# Redesigning a minibinder for a peptidyl-prolyl cis-trans isomerase

The target is a peptidyl-prolyl cis-trans isomerase: MPRVLLKTTKGDLVVELYENEAPQTVGNFVHLVETGFYNGLSFHRVLPGFMAQAGCPRGDGGGGPGYDIYCECYASQHRNHFRGTLSMAHAGRDTGGSQFFLTFRRTPHLDGRHTVFGRVVEGLDVLARLQRIDPSAPGRKPEPDRITEAKVLRKRDHEYRPVKVQ

The starting minibinder is: GEDEEELEEFLEKLSKAELRQEVKDLKRHFELDGRVGVPNFLELAKEPVENRSIEELKEMIRIADEEDQ

Here is the predicted structure of the unmutated complex.
């Protein structure tokens, strides 16, 4: 299975990707990692007891890579959301792009609605320390944690590329 | 805490069949990912879920949640 290192302002996370269950989502994620897309992007939405979201180039939840990808959460073999799950953010069916989230716990209400495409294999403690930020709450927000660098640690010998929604 | 309350609310909404399915999903998740960090849950999961009461199924899910720290 592919592995990606996410170096963050709180330390390193390593995720392993479920290429068999979510091949198109993994292909897109690896592509974005390899092109440096995630470097410098913030964890702009980190909600206690729920998840940490990142991958928006605007830092406000409204940005993406300029294209959408298909959801891969409807087949019977889809993976579910457990502690440390890597899953695709979206604004509805087939609207994922670059934004992803890492769950702090089991979130069954997301199962079959968001494409689970990996898990944290190292750095659950780093994930737990990410600065909490609720963009919808009133008041001044603290400085977000960031992905300082994302890099592929290993992958299979084939191309990894997005399959874009037309 | 709030996490424990949210877990209990989730468990209270599930039928016996849904609790059985949740235990099966947890077992599959930890076995597929090669995780050995939930030893008490995996030992309990050797017994078929069909032999478990509602309260046993809920307790297994609580154990898995606690061990997956």
């Amino acid at each position: 299975m592919p592995r990606v290192l996410l170096k963050t302002t709180k330390g390193d996370l390593v995720v392993e990707l479920y290429e068999n269950e979510a091949p198109q989502t993994v292909g897109n994620f690896v592509h974005l990692v390899e092109t440096g897309f995630y470097n410098g992007l913030s964890f702009h939405r980190v909600l206690p007891g729920f998840m940490a979201q990142a991958g928006c180039p605007r830092g406000d939840g409204g940005g993406g890579p300029g294209y959408d990808i298909y959801c891969e959460c409807y087949a019977s073999q889809h993976r579910n959301h457990f502690r440390g799950t890597l899953s695709m953010a979206h604004a509805g069916r087939d609207t994922g792009g670059s934004q992803f989230f890492l769950t702090f716990r089991r979130t069954p209400h997301l199962d079959g609605r968001h494409t689970v495409f990996g898990r944290v294999v190292e750095g659950l403690d780093v994930l737990a320390r990410l600065q909490r930020i609720d963009p919808s709450a009133p008041g001044r927000k603290p400085e977000p944690d960031r992905i300082t660098e994302a890099k592929v640690l290993r992958k299979r010998d084939h191309e990894y590329r997005p399959v874009k929604v037309q | 805490g709030e996490d424990e309350e949210e877990l209990e609310e989730f468990l209270e909404k599930l039928s016996k069949a849904e609790l059985r399915q949740e235990v099966k999903d947890l077992k599959r998740h930890f076995e597929l990912d090669g995780r050995v960090g939930v030893p008490n849950f995996l030992e309990l999961a050797k017994e078929p879920v069909e032999n478990r009461s509602i309260e046993e199924l809920k307790e297994m899910i609580r154990i898995a949640d606690e061990e997956d720290q």

All structures and outcomes here are inferred from computational predictions, and none has been measured.

## D to F at position 65

Problem: Which direction does binding move with D to F at position 65 of the binder?

Solution: Downward, the prediction says. In the binder's fifth helix, D65 forms a salt bridge with target R83. Phenylalanine has no charge to offer that arginine, which may be why the mutant cannot be placed reliably on the target. The starting design remains the running best.

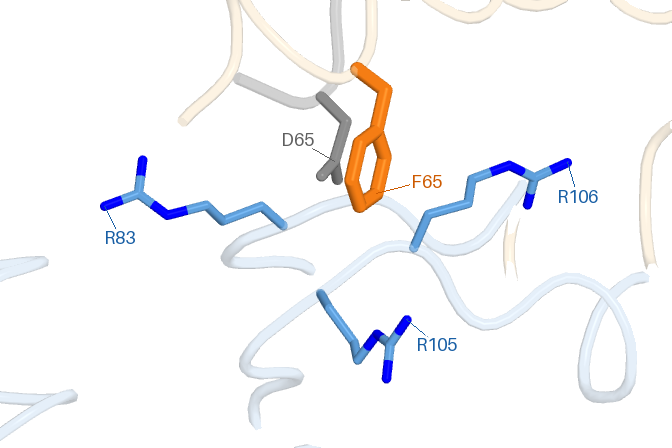
D to F at position 65 near target R83, R105 and R106, with the old side chain gray, the new one orange and target residues blue. These views use one predicted model apiece and draw its polar contacts as dashes; the text goes by what most predictions agree on, which may be fewer bonds.

## H to V at position 29, D to K at 33, Q to E at 69

Problem: Is this a worse binder than the running best after these three substitutions?

Solution: Yes, it is predicted to bind worse, and its placement is uncertain. Beforehand, binder H29 rests against target F82, and binder Q69 grazes target R83. Binder D33 hydrogen-bonds to target Y18 and forms salt bridges with target R79 and R119. A lysine there would plausibly repel both arginines, though the three effects cannot be separated.

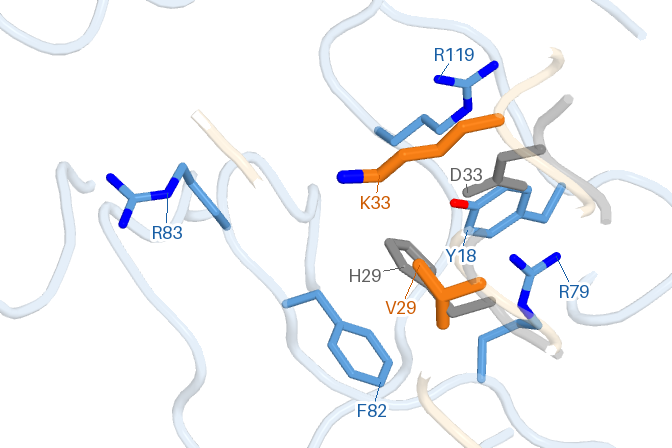
D to K at position 33 and H to V at position 29, overlaid on the earlier pose, with target Y18, R79, F82, R83 and R119.

## E to Q at position 6

Problem: After E to Q at position 6, does the binder hold the target more or less avidly?

Solution: More avidly, by prediction. In the binder's first helix, E6 forms a salt bridge with target R105, while the similarly sized but neutral Q6 makes a hydrogen bond to it. Binder R28 also gains a hydrogen bond to the backbone of target H78. Position 6 apparently does not need a charge to engage the arginine. This mutant becomes the running best.

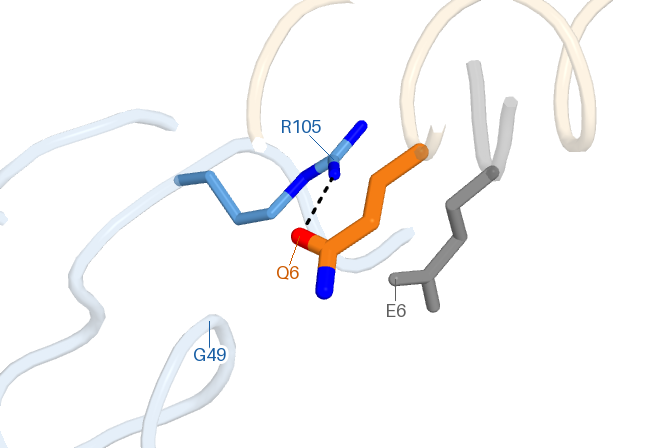
E to Q at position 6, with target G49 and R105.

## G to F at position 37

Problem: For binding, is G to F at position 37 an improvement or a regression over the running best?

Solution: A predicted regression. Neither residue makes lasting contact with the target from this spot in the third helix. Elsewhere, binder R28 loses hydrogen bonds to the backbone of target Q77 and H78, and binder D33 loses its hydrogen bond to target Y18. Binder R35 pairs with target E16 but also nears the like-charged target R3. The ring seems to unsettle existing contacts while adding none of its own.

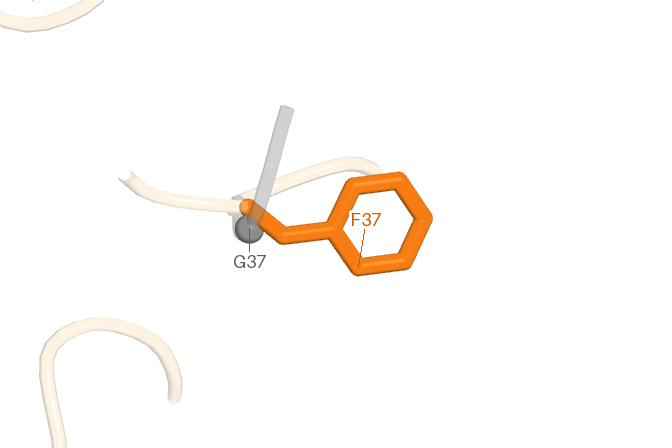
G to F at position 37, with no target residue near enough to draw.

## Q to L at position 6, L to F at 7, D to N at 33

Problem: Which way does binding move when these substitutions arrive together?

Solution: Sharply downward in the prediction, with no dependable binding arrangement. Leucine cannot make the hydrogen bond from binder Q6 to target R105, a residue that binder L7 only brushes. Asparagine keeps the shape of binder D33 but lacks the charge for its salt bridges. Any of the three changes could contribute.

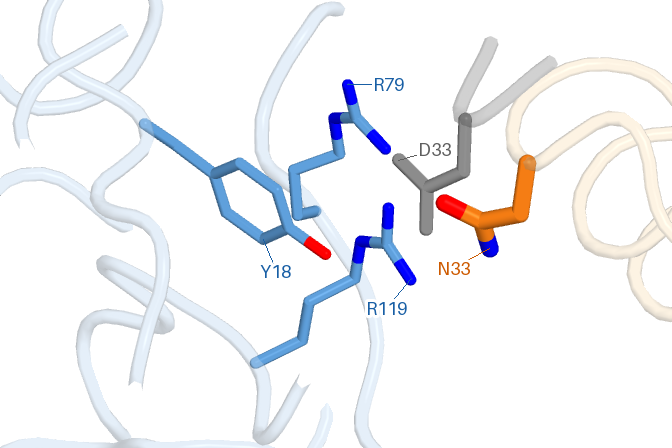
D to N at position 33, with target Y18, R79 and R119.

## R to N at position 35

Problem: Is the binder worse than the running best after R to N at position 35?

Solution: No, it is expected to bind about the same. Binder R35 sits near target R119, positive beside positive. Asparagine removes that pairing without forming a stable contact, and binder D68 gains a salt bridge with target R83. Both changes look helpful, so the contacts do not explain the flat result. The running best keeps R35.

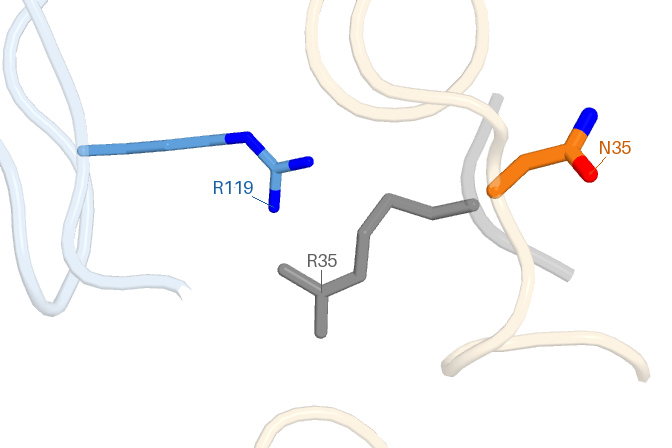
R to N at position 35, with target R119.

## Q to T at position 6

Problem: After Q to T at position 6, is the target bound more or less avidly?

Solution: Less avidly, the modelling suggests. Binder Q6 hydrogen-bonds to target R105, whereas T6 hardly reaches it. Threonine is shorter, and its branched side chain is less comfortable in a helix, so either property may matter. A new hydrogen bond from the backbone of binder E5 to target R105 evidently does not compensate.

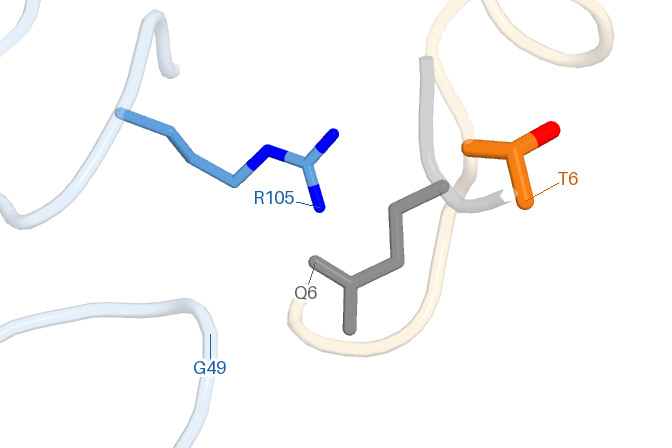
Q to T at position 6, with target G49 and R105.

## D to Q at position 33

Problem: Is the mutant with D to Q at position 33 an improvement or a regression in binding?

Solution: A large computed regression, and the binder no longer settles convincingly on the target. Binder D33 sits against target Y18 and pairs with target R79 and R119. Glutamine can still form hydrogen bonds, but it is longer and neutral. Because this substitution comes alone, it points to a need for aspartate's charge, its compact size or both.

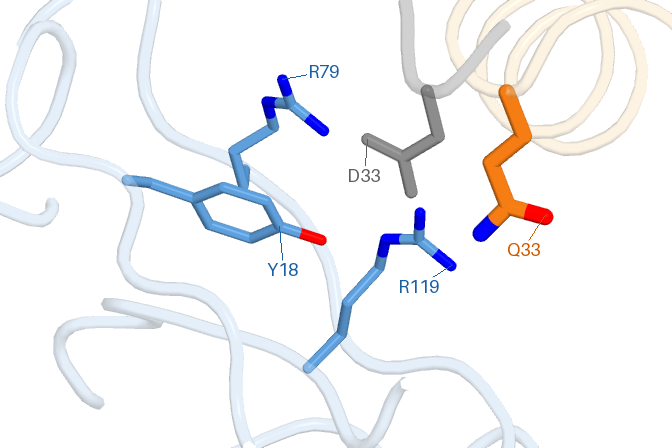
D to Q at position 33, with target Y18, R79 and R119.

## L to F at position 32

Problem: Where does binding go with L to F at position 32?

Solution: Downward, as modelled. Binder L32 lies against target R79, but F32 finds no consistent partner and the binder shifts. Binder L26 now meets target R106, and binder R35 hydrogen-bonds to the backbone of target R83 and V120. However, binder R28 loses its bonds to the backbone of target Q77 and H78. The rigid ring may fit poorly where leucine sits.

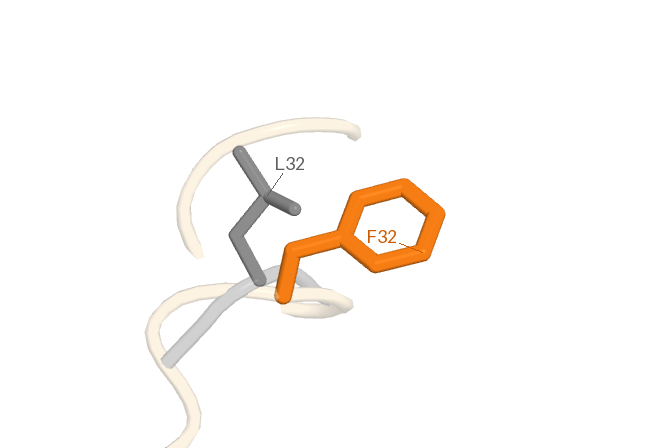
L to F at position 32, with the old binder overlaid on the new pose and no target residue near enough to draw.

## D to L at position 33

Problem: Does D to L at position 33 make a worse binder than the running best?

Solution: Yes, it is predicted to bind far worse, with no trustworthy placement. Leucine branches much like aspartate, but its side chain can neither hydrogen-bond to target Y18 nor pair with target R79 and R119. Hydrophobic bulk appears to be no substitute for those polar contacts.

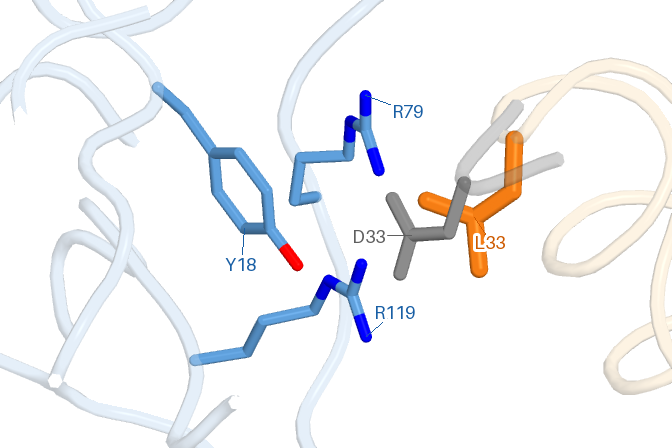
D to L at position 33, with target Y18, R79 and R119.

## L to D at position 7, D to W at 33, Q to Y at 69

Problem: After these three substitutions, does the binder grip more or less avidly?

Solution: Far less avidly, according to the prediction, which leaves its position unresolved. In the running best, L7 only skims target R105, and binder Q69 only skims target R83 and L124. Replacing the well-connected binder D33 with bulky tryptophan is the likeliest cause, given the single substitutions there, but this mutant does not isolate it.

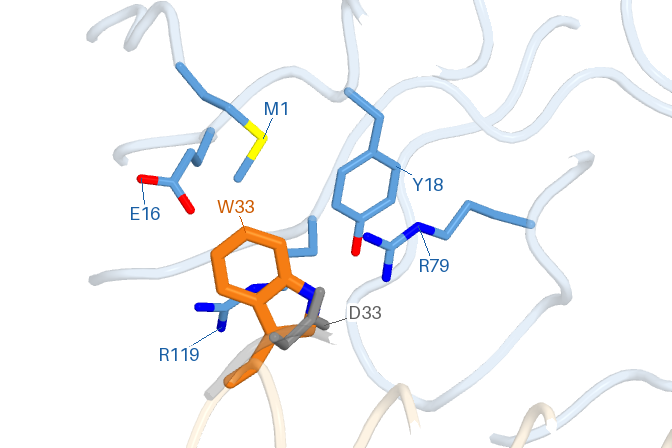
D to W at position 33, with target M1, E16, Y18, R79 and R119.

## L to M at position 26

Problem: In binding terms, is L to M at position 26 an improvement or a regression?

Solution: A predicted improvement. From the binder's second helix, both leucine and methionine nestle against target F82. The partner is unchanged, so the contacts alone do not explain the gain. Methionine's flexible, sulfur-containing chain may simply fit the aromatic ring better. The running best now carries Q6 and M26.

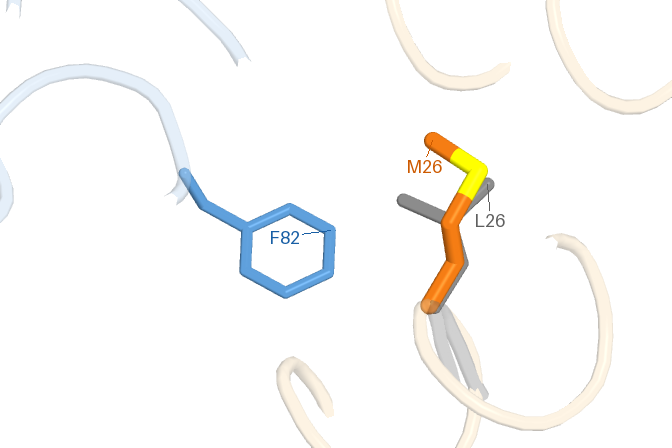
L to M at position 26, with target F82.

## Q to D at position 6, K to R at 24, M to L at 26

Problem: Which direction does binding take with this combination?

Solution: Downward, by computation. Binder D6 still touches target R105 but lacks glutamine's hydrogen bond, perhaps because it is shorter. Neither residue at binder position 24 engages the target steadily. Binder L26 keeps contact with target F82, yet it undoes the previous gain, which probably accounts for some of the decline.

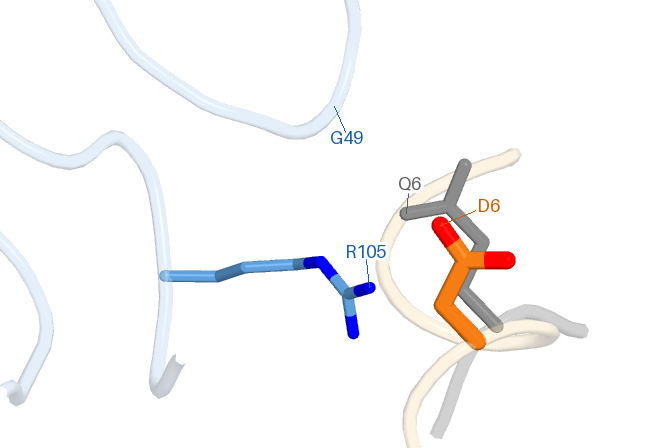
Q to D at position 6, with target G49 and R105.

## E to D at position 2

Problem: Is the binder any worse than the running best after E to D at position 2?

Solution: No, its predicted binding is about the same. Binder E2 makes only glancing contact with target P48 and R105, and the shorter aspartate has no regular partner. Binder E22 also loses its packing against target R106. Position 2 seems too peripheral to matter much, and the running best keeps E2.

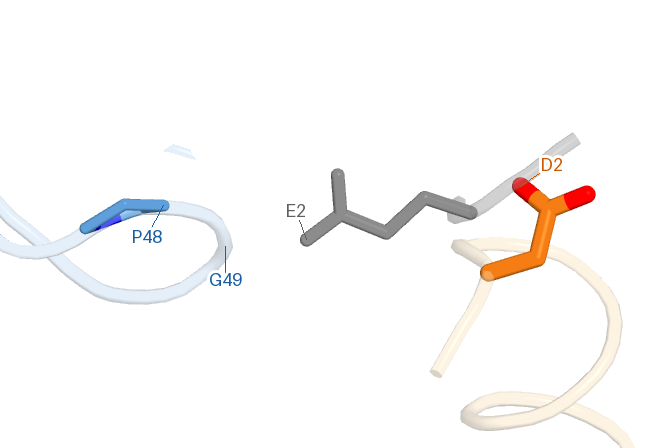
E to D at position 2, with target P48 and G49.

## E to V at position 22

Problem: After E to V at position 22, does the binder bind more or less avidly?

Solution: Much less avidly, it appears from the modelling, and no clear docking arrangement emerges. In the second helix, binder E22 lies along target R106 and forms a salt bridge with it. Valine is short, uncharged and less suited to a helix, so it probably removes an important anchor.

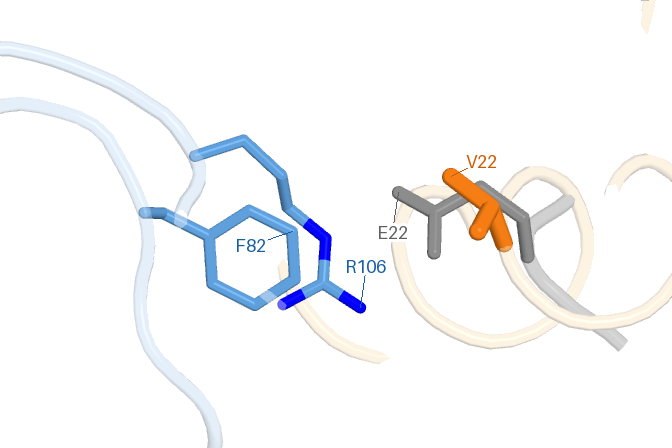
E to V at position 22, with target F82 and R106.

## F to M at position 10, E to G at 31, G to F at 37

Problem: For binding, is this triple mutant an improvement or a regression over the running best?

Solution: A large predicted improvement. Binder M10 rests on target P108, as phenylalanine does before it, and binder loop position 31 has no lasting target contact either way. Binder F37, unlike the glycine it replaces, packs against target V121 and L124, and its backbone hydrogen-bonds to target R83.

The whole binder also shifts. Its Q6 trades a hydrogen bond with target R105 for one with target H109, while its D3 and L7 gain packing on target G49 and R106, respectively. Binder E22 loses its packing on target R106, and binder R28 loses its bond to the backbone of target H78.

On its own, in an earlier background, G to F at position 37 lowers predicted binding. Perhaps a flexible glycine at position 31 lets the ring reach the hydrophobic patch, but no single substitution can take the credit. All three enter the running best.

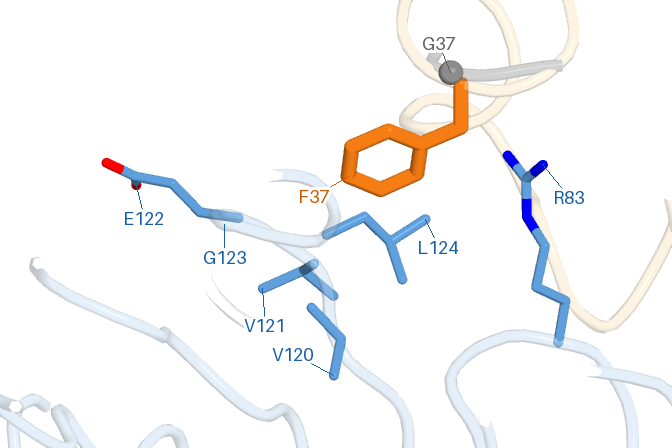
G to F at position 37, with the old binder overlaid on the new pose, beside target R83 and V120 through L124.

## D to N at position 65

Problem: Which way does binding move with D to N at position 65?

Solution: Downward, in the prediction. In the shifted pose, binder D65 lies against target R105 and R106, forming a salt bridge with the first and a hydrogen bond to the backbone of the second. Asparagine keeps only the hydrogen bond. Since the two side chains are nearly the same size, the lost charge is the likely reason. The running best keeps D65.

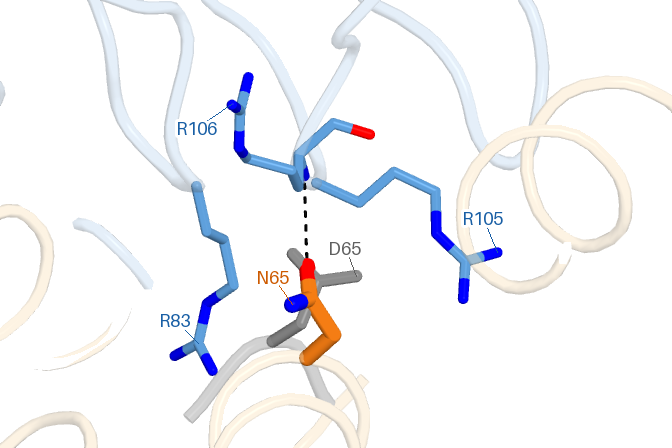
D to N at position 65, with target R83, R105 and R106.

## What this target wants from a binder

The best design overall carries E to Q at position 6, F to M at 10, L to M at 26, E to G at 31 and G to F at 37. It is predicted to bind far better than the start, with a confidently modelled interface.

Its sequence is: GEDEEQLEEMLEKLSKAELRQEVKDMKRHFGLDGRVFVPNFLELAKEPVENRSIEELKEMIRIADEEDQ

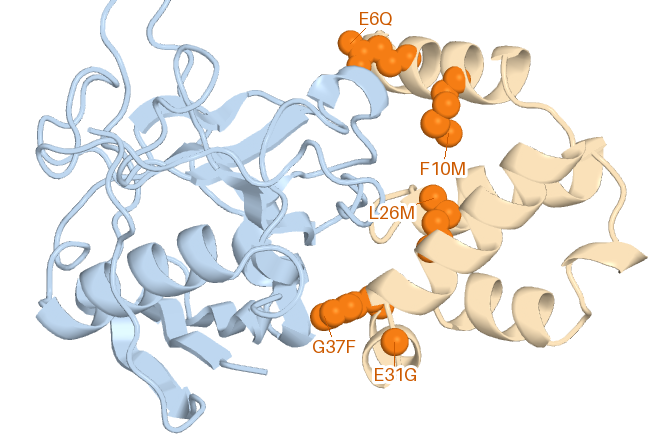
The final complex, with the target pale blue, the binder pale orange and the side chains that differ from the start as orange spheres.

The predictions favor acidic side chains facing the target's arginines. In the final pose, binder E22 pairs with target R106, binder D33 with target R119, and binder D65 with target R105. Acid is not preferred everywhere, however. At binder position 6, neutral glutamine does better than glutamate or threonine in the earlier pose, and it ends up hydrogen-bonded to target H109.

They also favor hydrophobic side chains on the target's nonpolar patches. Methionine beats leucine at binder position 26 against target F82, a ring that binder E22, D25 and H29 also contact. Binder M10 covers target P108 and binder F37 covers target V121 and L124, though these two are supported only as a set with binder G31.

The changes to avoid, by these predictions, are a shorter side chain at binder position 6, phenylalanine at 32, and phenylalanine at 37 without its companion substitutions. Above all, keep the acids at 22, 33 and 65, since every mutant that replaces one is predicted to bind worse.